A binder for this site on the DUF695 domain-containing protein from an Emticicia bacterium faced a mixed chemical problem. Aromatic and aliphatic side chains that could be covered lay among charged and polar groups, which are costly to take out of water unless they find a partner.

Target sequence: MTDKSIVAIIPYNPTEVWVFENGKPTELTTIEMDKIERLLEAYIREYNVPQLKRYNQWNEAFPKEHYKKEKFIIDLKRYKRQYVAIINAKGEKEVWINCFCSNPKYWEKYIVEVLDGGNCYFNLKINLTKDTYYDLMVN

Starting binder, an 85-residue minibinder: MKIPGKEGKWRLIFKVKIIILPKNGGKPKLIEYTEIVDYEGLPTLLAAEKAKQDVEKKAEEIIKELKLPDNTFIFVKTEEIEKLD

Modelled complex:
């Protein structure tokens, strides 16, 4: 299920505190990577529901504009992902997921950092122990 | 936008656009202003994104206070990251 052409694992560097404030590096199993993708799909579906309403509102107001649905709706088939995984202070496994629709040559080794790239760049954290997510940031 | 790789005192400058779409096909209204968030430390992507999210939440509060309609949109752009020291 995990497709190496669209998913890269970036090891958590303990000196890189901006992804997680605290945590220990950990590895992800194939089962965990499959779970991450299932949760990501579900969470993005949840995000897209109100976004579709916003898109429809915009199109009603500007019917002659060719404003693309992609400005409101995230279609995961168009994105690559980077996973950074930790074990938190409570012993829970968490993963930061960084998604982008571009193809920078370095994406498999270095975190892709773009601010104000619109829906093309978003990230979130998933707690794999609790099946929850937080800090979804679409920029 | 390029994130600086240095510790310091930083000023993040955001442009906020609130676009009010009329329900009956009239002309959109625009409220536009600047929001400043000062930050000390290493300005990371995550720190900048959290600051931007806080600016968005403040814009949502403005929408509530002004009783603007449900078809109001918020757009926040990072204009500048300025070193203060």
């Amino acid at each position: 299920m995990t497709d190496k052409s669209i998913v890269a694992i970036i090891p958590y560097n303990p000196t890189e505190v901006w992804v997680f404030e605290n945590g220990k590096p950990t590895e992800l199993t194939t089962i965990e990577m499959d779970k991450i993708e299932r949760l990501l799909e579900a969470y993005i579906r949840e995000y897209n529901v109100p976004q579709l309403k916003r898109y429809n509102q915009w199109n009603e107001a500007f019917p002659k504009e060719h404003y693309k649905k992609e400005k409101f709706i995230i279609d995961l088939k168009r994105y690559k992902r980077q996973y950074v995984a930790i074990i938190n202070a409570k012993g829970e496994k968490e993963v930061w997921i960084n998604c982008f629709c571009s193809n920078p040559k370095y994406w498999e080794k270095y975190i892709v950092e773009v601010l104000d790239g619109g829906n093309c760049y978003f990230n979130l954290k998933i707690n794999l122990t609790k099946d929850t997510y937080y800090d979804l940031m679409v920029n | 936008m390029k994130i600086p790789g240095k510790e310091g005192k930083w000023r993040l400058i955001f442009k906020v656009k609130i676009i009010i779409l009329p329900k009956n096909g009239g002309k959109p209204k625009l409220i536009e202003y600047t929001e400043i968030v000062d930050y000390e430390g290493l300005p990371t992507l995550l720190a900048a994104e959290k600051a931007k999210q806080d600016v968005e939440k403040k814009a949502e509060e403005i929408i509530k206070e002004l009783k603007l309609p449900d078809n109001t949109f918020i757009f926040v752009k990072t204009e500048e990251i300025e070193k203060l020291d």

Nothing was measured in a laboratory: every structure and outcome here was computed. Each candidate was compared with the parent, the best design up to that point.

The first candidate combined K52R and F73T. The binder's helical K52 had formed a salt bridge with target D116, while F73, on a strand, had rested against target R54, Q57, W58 and F72. With both substitutions, predicted recognition of the target deteriorated sharply. No reliable bound arrangement emerged, so there were no new contacts to read. Threonine may have been too small to cover that patch, or arginine may have fitted poorly. Neither was kept.

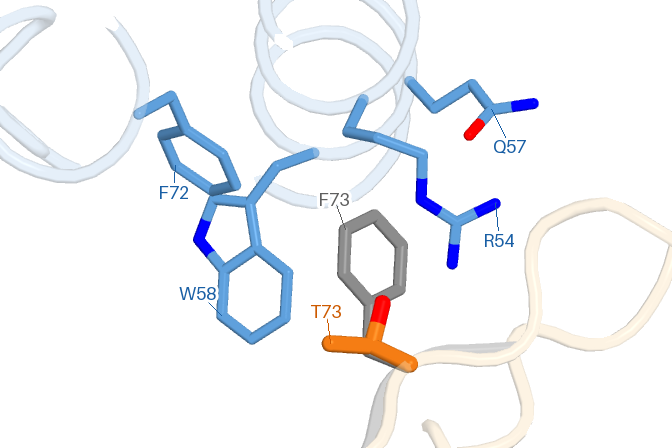
F73T laid onto the earlier design's pose near target R54, Q57, W58 and F72, with the old side chain gray, the new one orange and target residues blue. The close-ups each come from a single predicted structure, whose polar contacts are dashed; the discussion ignores those that don't recur across predictions.

Next came G5K, T44S and E49Q. G5 had made no steady contact, T44 had touched target W18, and E49 had hydrogen-bonded to target N123 and N139 while lying against M137 and N139. This variant was predicted to bind better and became the parent. K5 formed a salt bridge with target E113, and S44 and Q49 preserved their predecessors' contacts, although binder L46 lost touch with target V19. The new charge pair was a plausible contributor, as was an amide that kept the hydrogen bonds without burying a charge, but no substitution was tested alone.

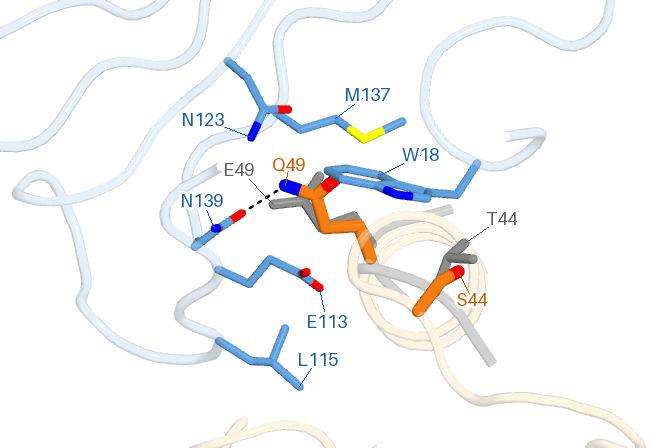
E49Q and T44S with target W18, E113, L115, N123, M137 and N139.

A48Q lengthened a helix residue that had sat against target L115. Modelled engagement was comparable to the parent's, and the substitution was set aside. Q48 still touched L115 and binder I3 reached target E113, but other contacts lapsed, including the backbone hydrogen bond from binder M1 to L115. The longer side chain apparently fitted without offering a net benefit.

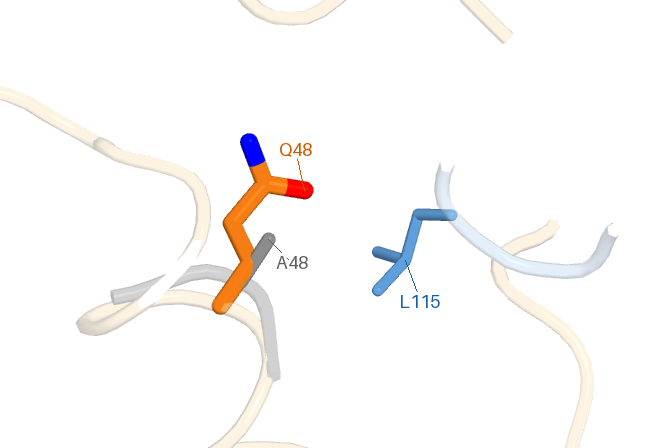
A48Q beside target L115.

L21F put a ring on a binder loop where leucine had nestled against target W58, A61 and F62. Predicted binding worsened, so leucine stayed. F21 touched the same residues and binder I19 gained contact with W58, but binder T72 lost its backbone hydrogen bond to target R54, F73 left target F72, and Q49 no longer lay against target N139. The larger, rigid side chain may have disturbed how the surrounding surface settled.

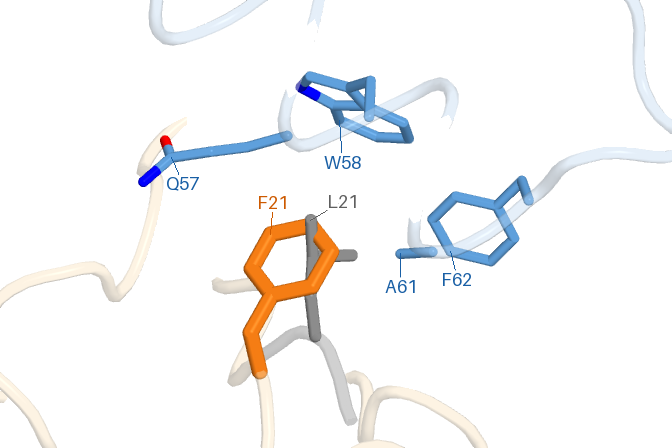
L21F among target Q57, W58, A61 and F62.

L46S shrank a helix residue that had leaned on target W18. The variant showed essentially unchanged binding in the prediction and was not adopted. Serine only grazed W18, which suggested that the leucine's contact contributed little.

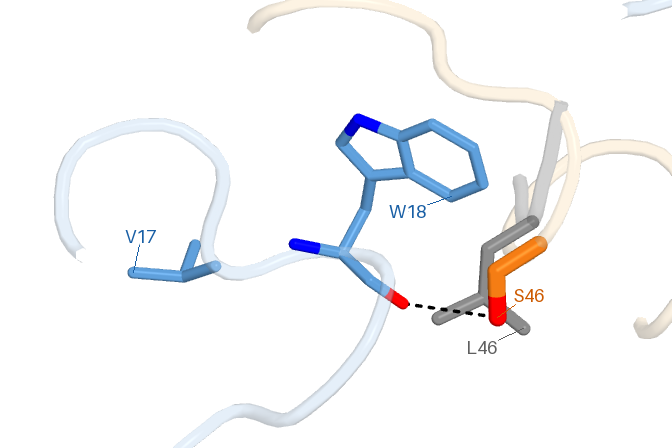
L46S near target V17 and W18.

M1R altered the binder's first residue, whose backbone had hydrogen-bonded to that of target L115. Introducing it left the expected affinity about the same, and M1 remained. Arginine merely brushed the target loop from E113 to D116. Chain ends are often mobile, which could explain why neither the original bond nor a positive charge near those acids seemed to matter much.

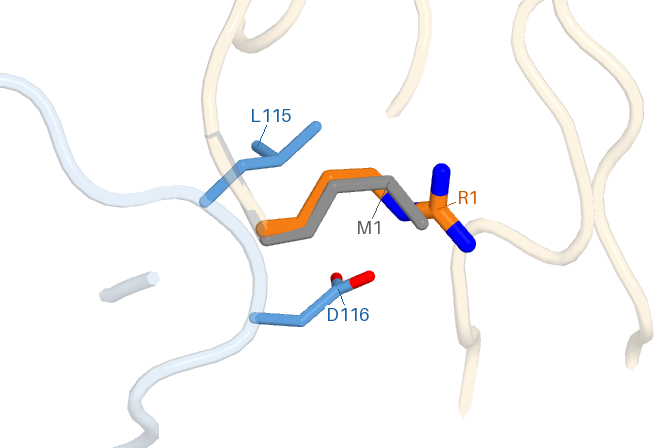
M1R near target L115 and D116.

F73H exchanged the ring lying against target R54, Q57, W58 and F72 for a smaller, polar one. With this substitution, predicted recognition improved, giving a new parent. H73 hydrogen-bonded to R54 and Q57 while still resting on R54 and W58. Binder I19 and P22 gained contacts with target W58 and F62, respectively, though T72 lost its backbone bond to R54 and Q49 packed less against target N139. Histidine probably suited this partly polar patch by offering both a flat face and hydrogen-bonding nitrogens.

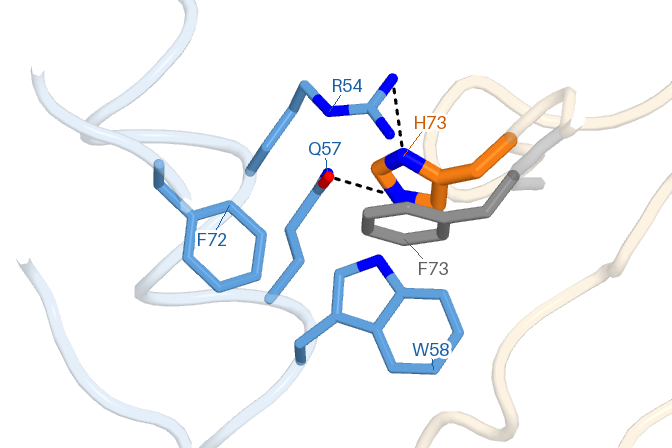
F73H with target R54, Q57, W58 and F72.

L45F, K52F and H73E were then tried together. L45 had touched target E113 and bonded to it through the backbone, K52 had paired with target D116, and H73 had engaged target R54, Q57 and W58. This candidate was predicted to bind far worse and was discarded. The model found no dependable pose. Crowding at 45, the loss of a charge pair at 52 and the loss of a ring at 73 were all possible causes that could not be separated.

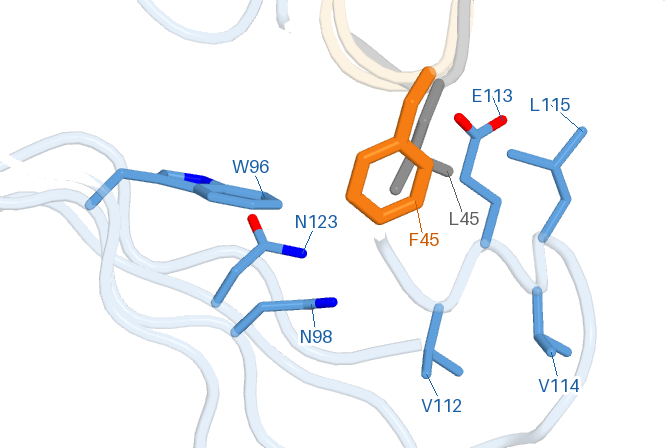
L45F with nearby target residues, including W96, V112, E113, L115 and N123.

F75Y and K77F changed the strand carrying H73. F75 had lain against target W58, whereas K77 had scarcely reached target D116. Computed engagement was similar to the parent's, and neither was retained. Y75 kept the packing and added a hydrogen bond to W58, while F77 remained marginal. A new hydrogen bond can yield little when it replaces bonds to water, which may have been the case here.

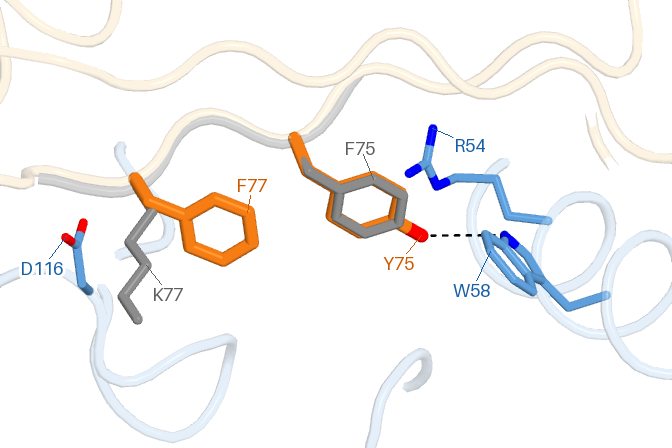
F75Y and K77F near target R54, W58 and D116.

N24R placed a long, charged side chain on a binder loop that had no lasting target contact at that position. Predicted binding held, and the parent stood. R24 only skimmed target E60 and A61, presumably too exposed and mobile to form a useful salt bridge.

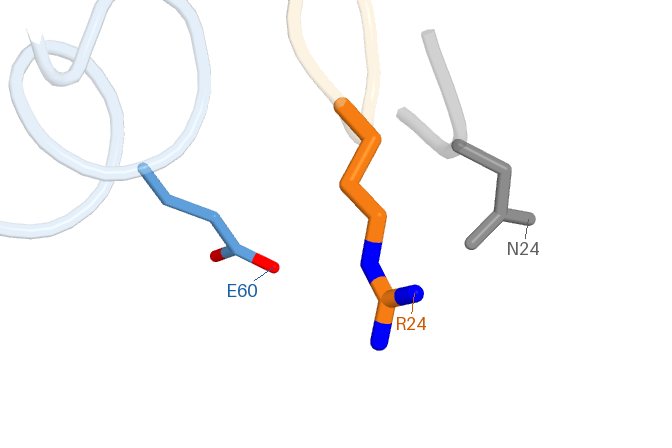
N24R near target E60, with the old binder laid onto the new pose.

Another candidate joined L46K, Q49M and T78L. L46 had touched target W18 and M137, Q49 had hydrogen-bonded to target N123 and N139 and touched M137, and T78 had rested on target L115 while bonding to D116 through both backbone and side chain. The variant showed poorer modelled binding and was dropped. K46 still met W18 and paired with target E21, but came close to the like charge of target K125. M49 packed against L115, M137 and N139 without hydrogen bonds, L78 kept its L115 contact but only the backbone bond to D116, and binder A48 left L115. Lost polar bonds and charge repulsion could each have contributed.

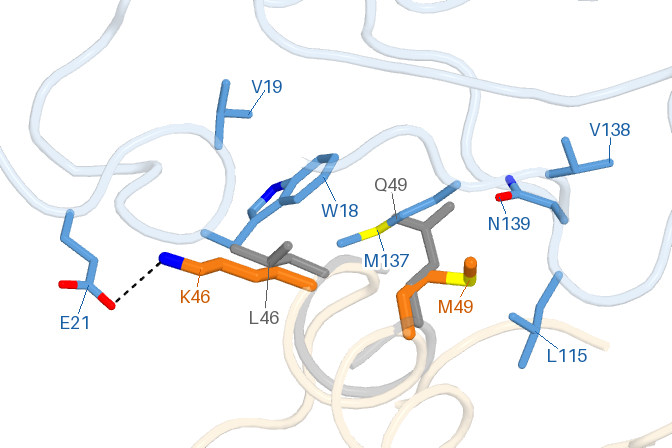
Q49M and L46K with target residues including W18, E21, L115, M137 and N139.

I20V trimmed a strand residue that had made no persistent contact with the target. Introducing it left predicted affinity about where it was, so I20 stayed. Valine made no steady contact either, and its similar branched shape probably served the strand equally well.

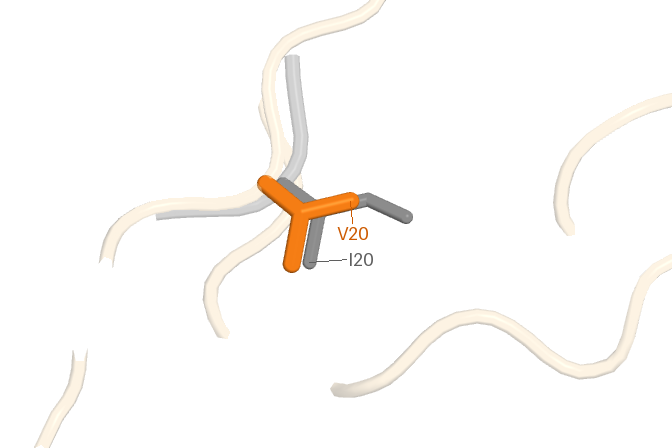
I20V, with no target residue close enough to be drawn.

I19Y enlarged the neighboring residue, which had pressed against target W58. With tyrosine there, predicted recognition deteriorated, and isoleucine was retained. Y19 still met W58, but binder P22 lost target F62. Much as at position 21, an aromatic replacement may have been too bulky for the adjoining loop to sit closely.

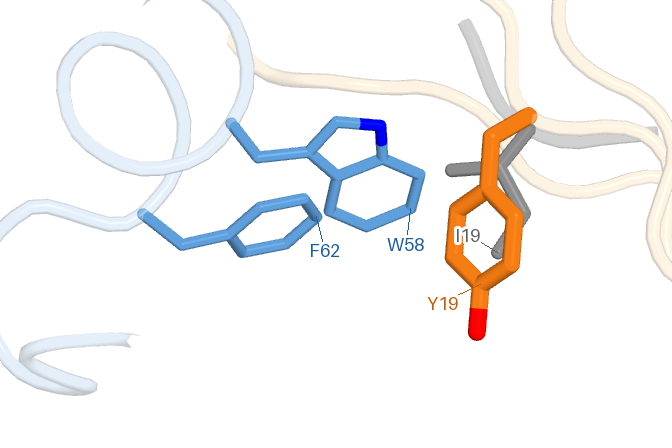
I19Y beside target W58 and F62.

L46D brought an acid to the helix position that had touched target W18 and M137. This variant was expected to bind about as well as the parent and was not carried forward. D46 kept contact with W18, while binder K50 picked up M137. Together with the serine result, this suggested that position 46 did not need a hydrophobic side chain.

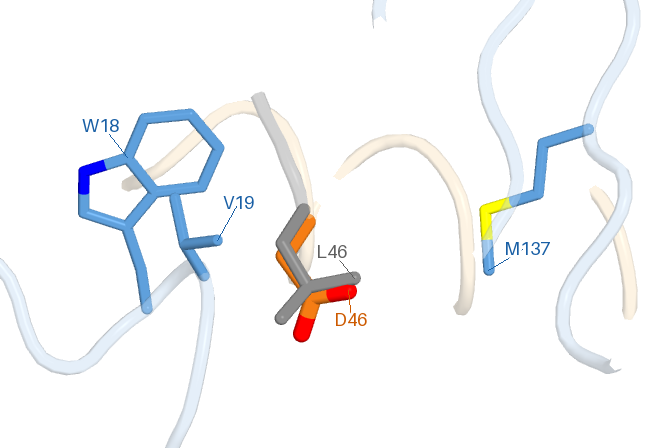
L46D near target W18, V19 and M137.

P28Y and P43I replaced two binder prolines. P28, in a loop, had touched target F62, while P43, on a strand, had no steady target contact. Modelled engagement improved, and this candidate became the parent. Y28 lay against F62, and I43 still made no steady contact. Binder K5 gained packing against target E113, while A48 lost target L115. Tyrosine may have covered F62 more fully, or isoleucine may have suited the strand better than proline, but the paired test could not assign credit.

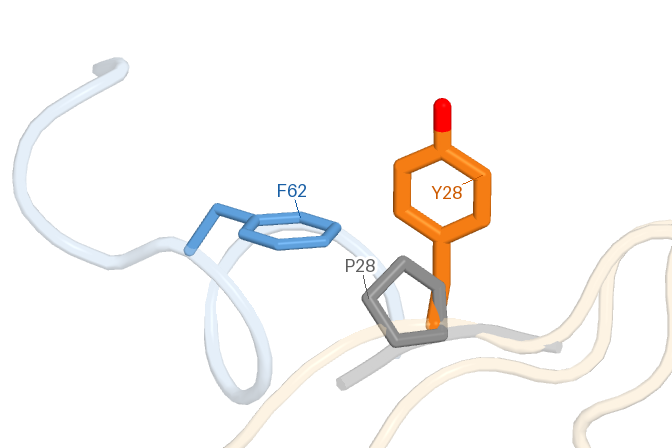
P28Y beside target F62.

K50G removed the side chain from a helix position that had no stable target contact in the parent. Predicted binding improved, and the substitution was kept. G50 hardly touched target M137, but binder A48 regained target L115 and binder Q53 formed a hydrogen bond to the backbone of target L136. Glycine usually destabilizes a helix, so the gain may have come from clearing space for the helix to settle against the target.

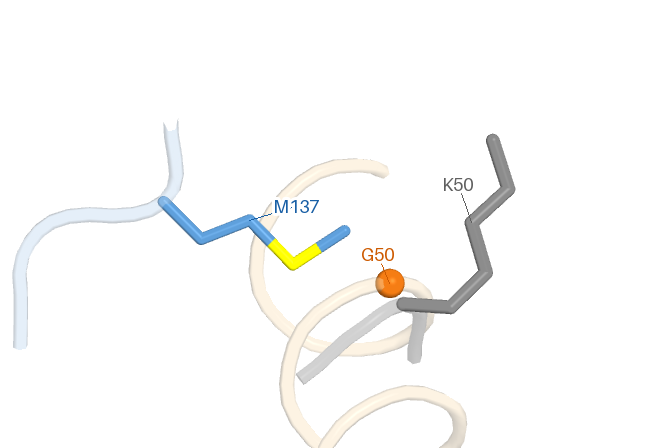
K50G near target M137.

That candidate was the best overall, carrying G5K, P28Y, P43I, T44S, E49Q, K50G and F73H. It was predicted to bind far better than the starting design, with a confidently modelled interface.

Final binder: MKIPKKEGKWRLIFKVKIIILPKNGGKYKLIEYTEIVDYEGLISLLAAQGAKQDVEKKAEEIIKELKLPDNTHIFVKTEEIEKLD

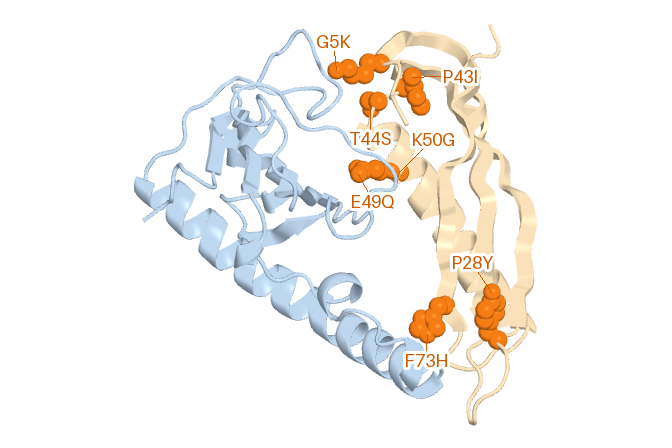
The whole final complex, with the target pale blue, the binder pale orange and side chains that differ from the start shown as orange spheres.

Taken together, the predictions favored matching each patch of the target in size and polarity. Around target W58, A61 and F62, they preferred the aliphatic binder residues I19 and L21 to aromatic replacements, with rings nearby at 28 and 75. Beside target R54 and Q57, they preferred histidine at binder position 73, where it could both pack and hydrogen-bond.

At the target's E113 to D116 loop, the favored design covered L115 with binder I3, L45, A48 and T78, paired K5 with E113, and met D116 with K52 and the hydroxyl of T78. Along the binder helix, it offered the amide of Q49 to target N123 and that of Q53 to the backbone of target L136, with glycine at 50. Binder positions 1, 20, 24 and 46 tolerated the single substitutions tried.

The clearest thing to avoid was aromatic bulk at binder positions 19 and 21. The predictions also argued for caution about replacing K52, removing the ring at 73, enlarging L45, stripping the polar groups from 49 and 78, or placing a positive charge near target K125, although those warnings all came from combined substitutions.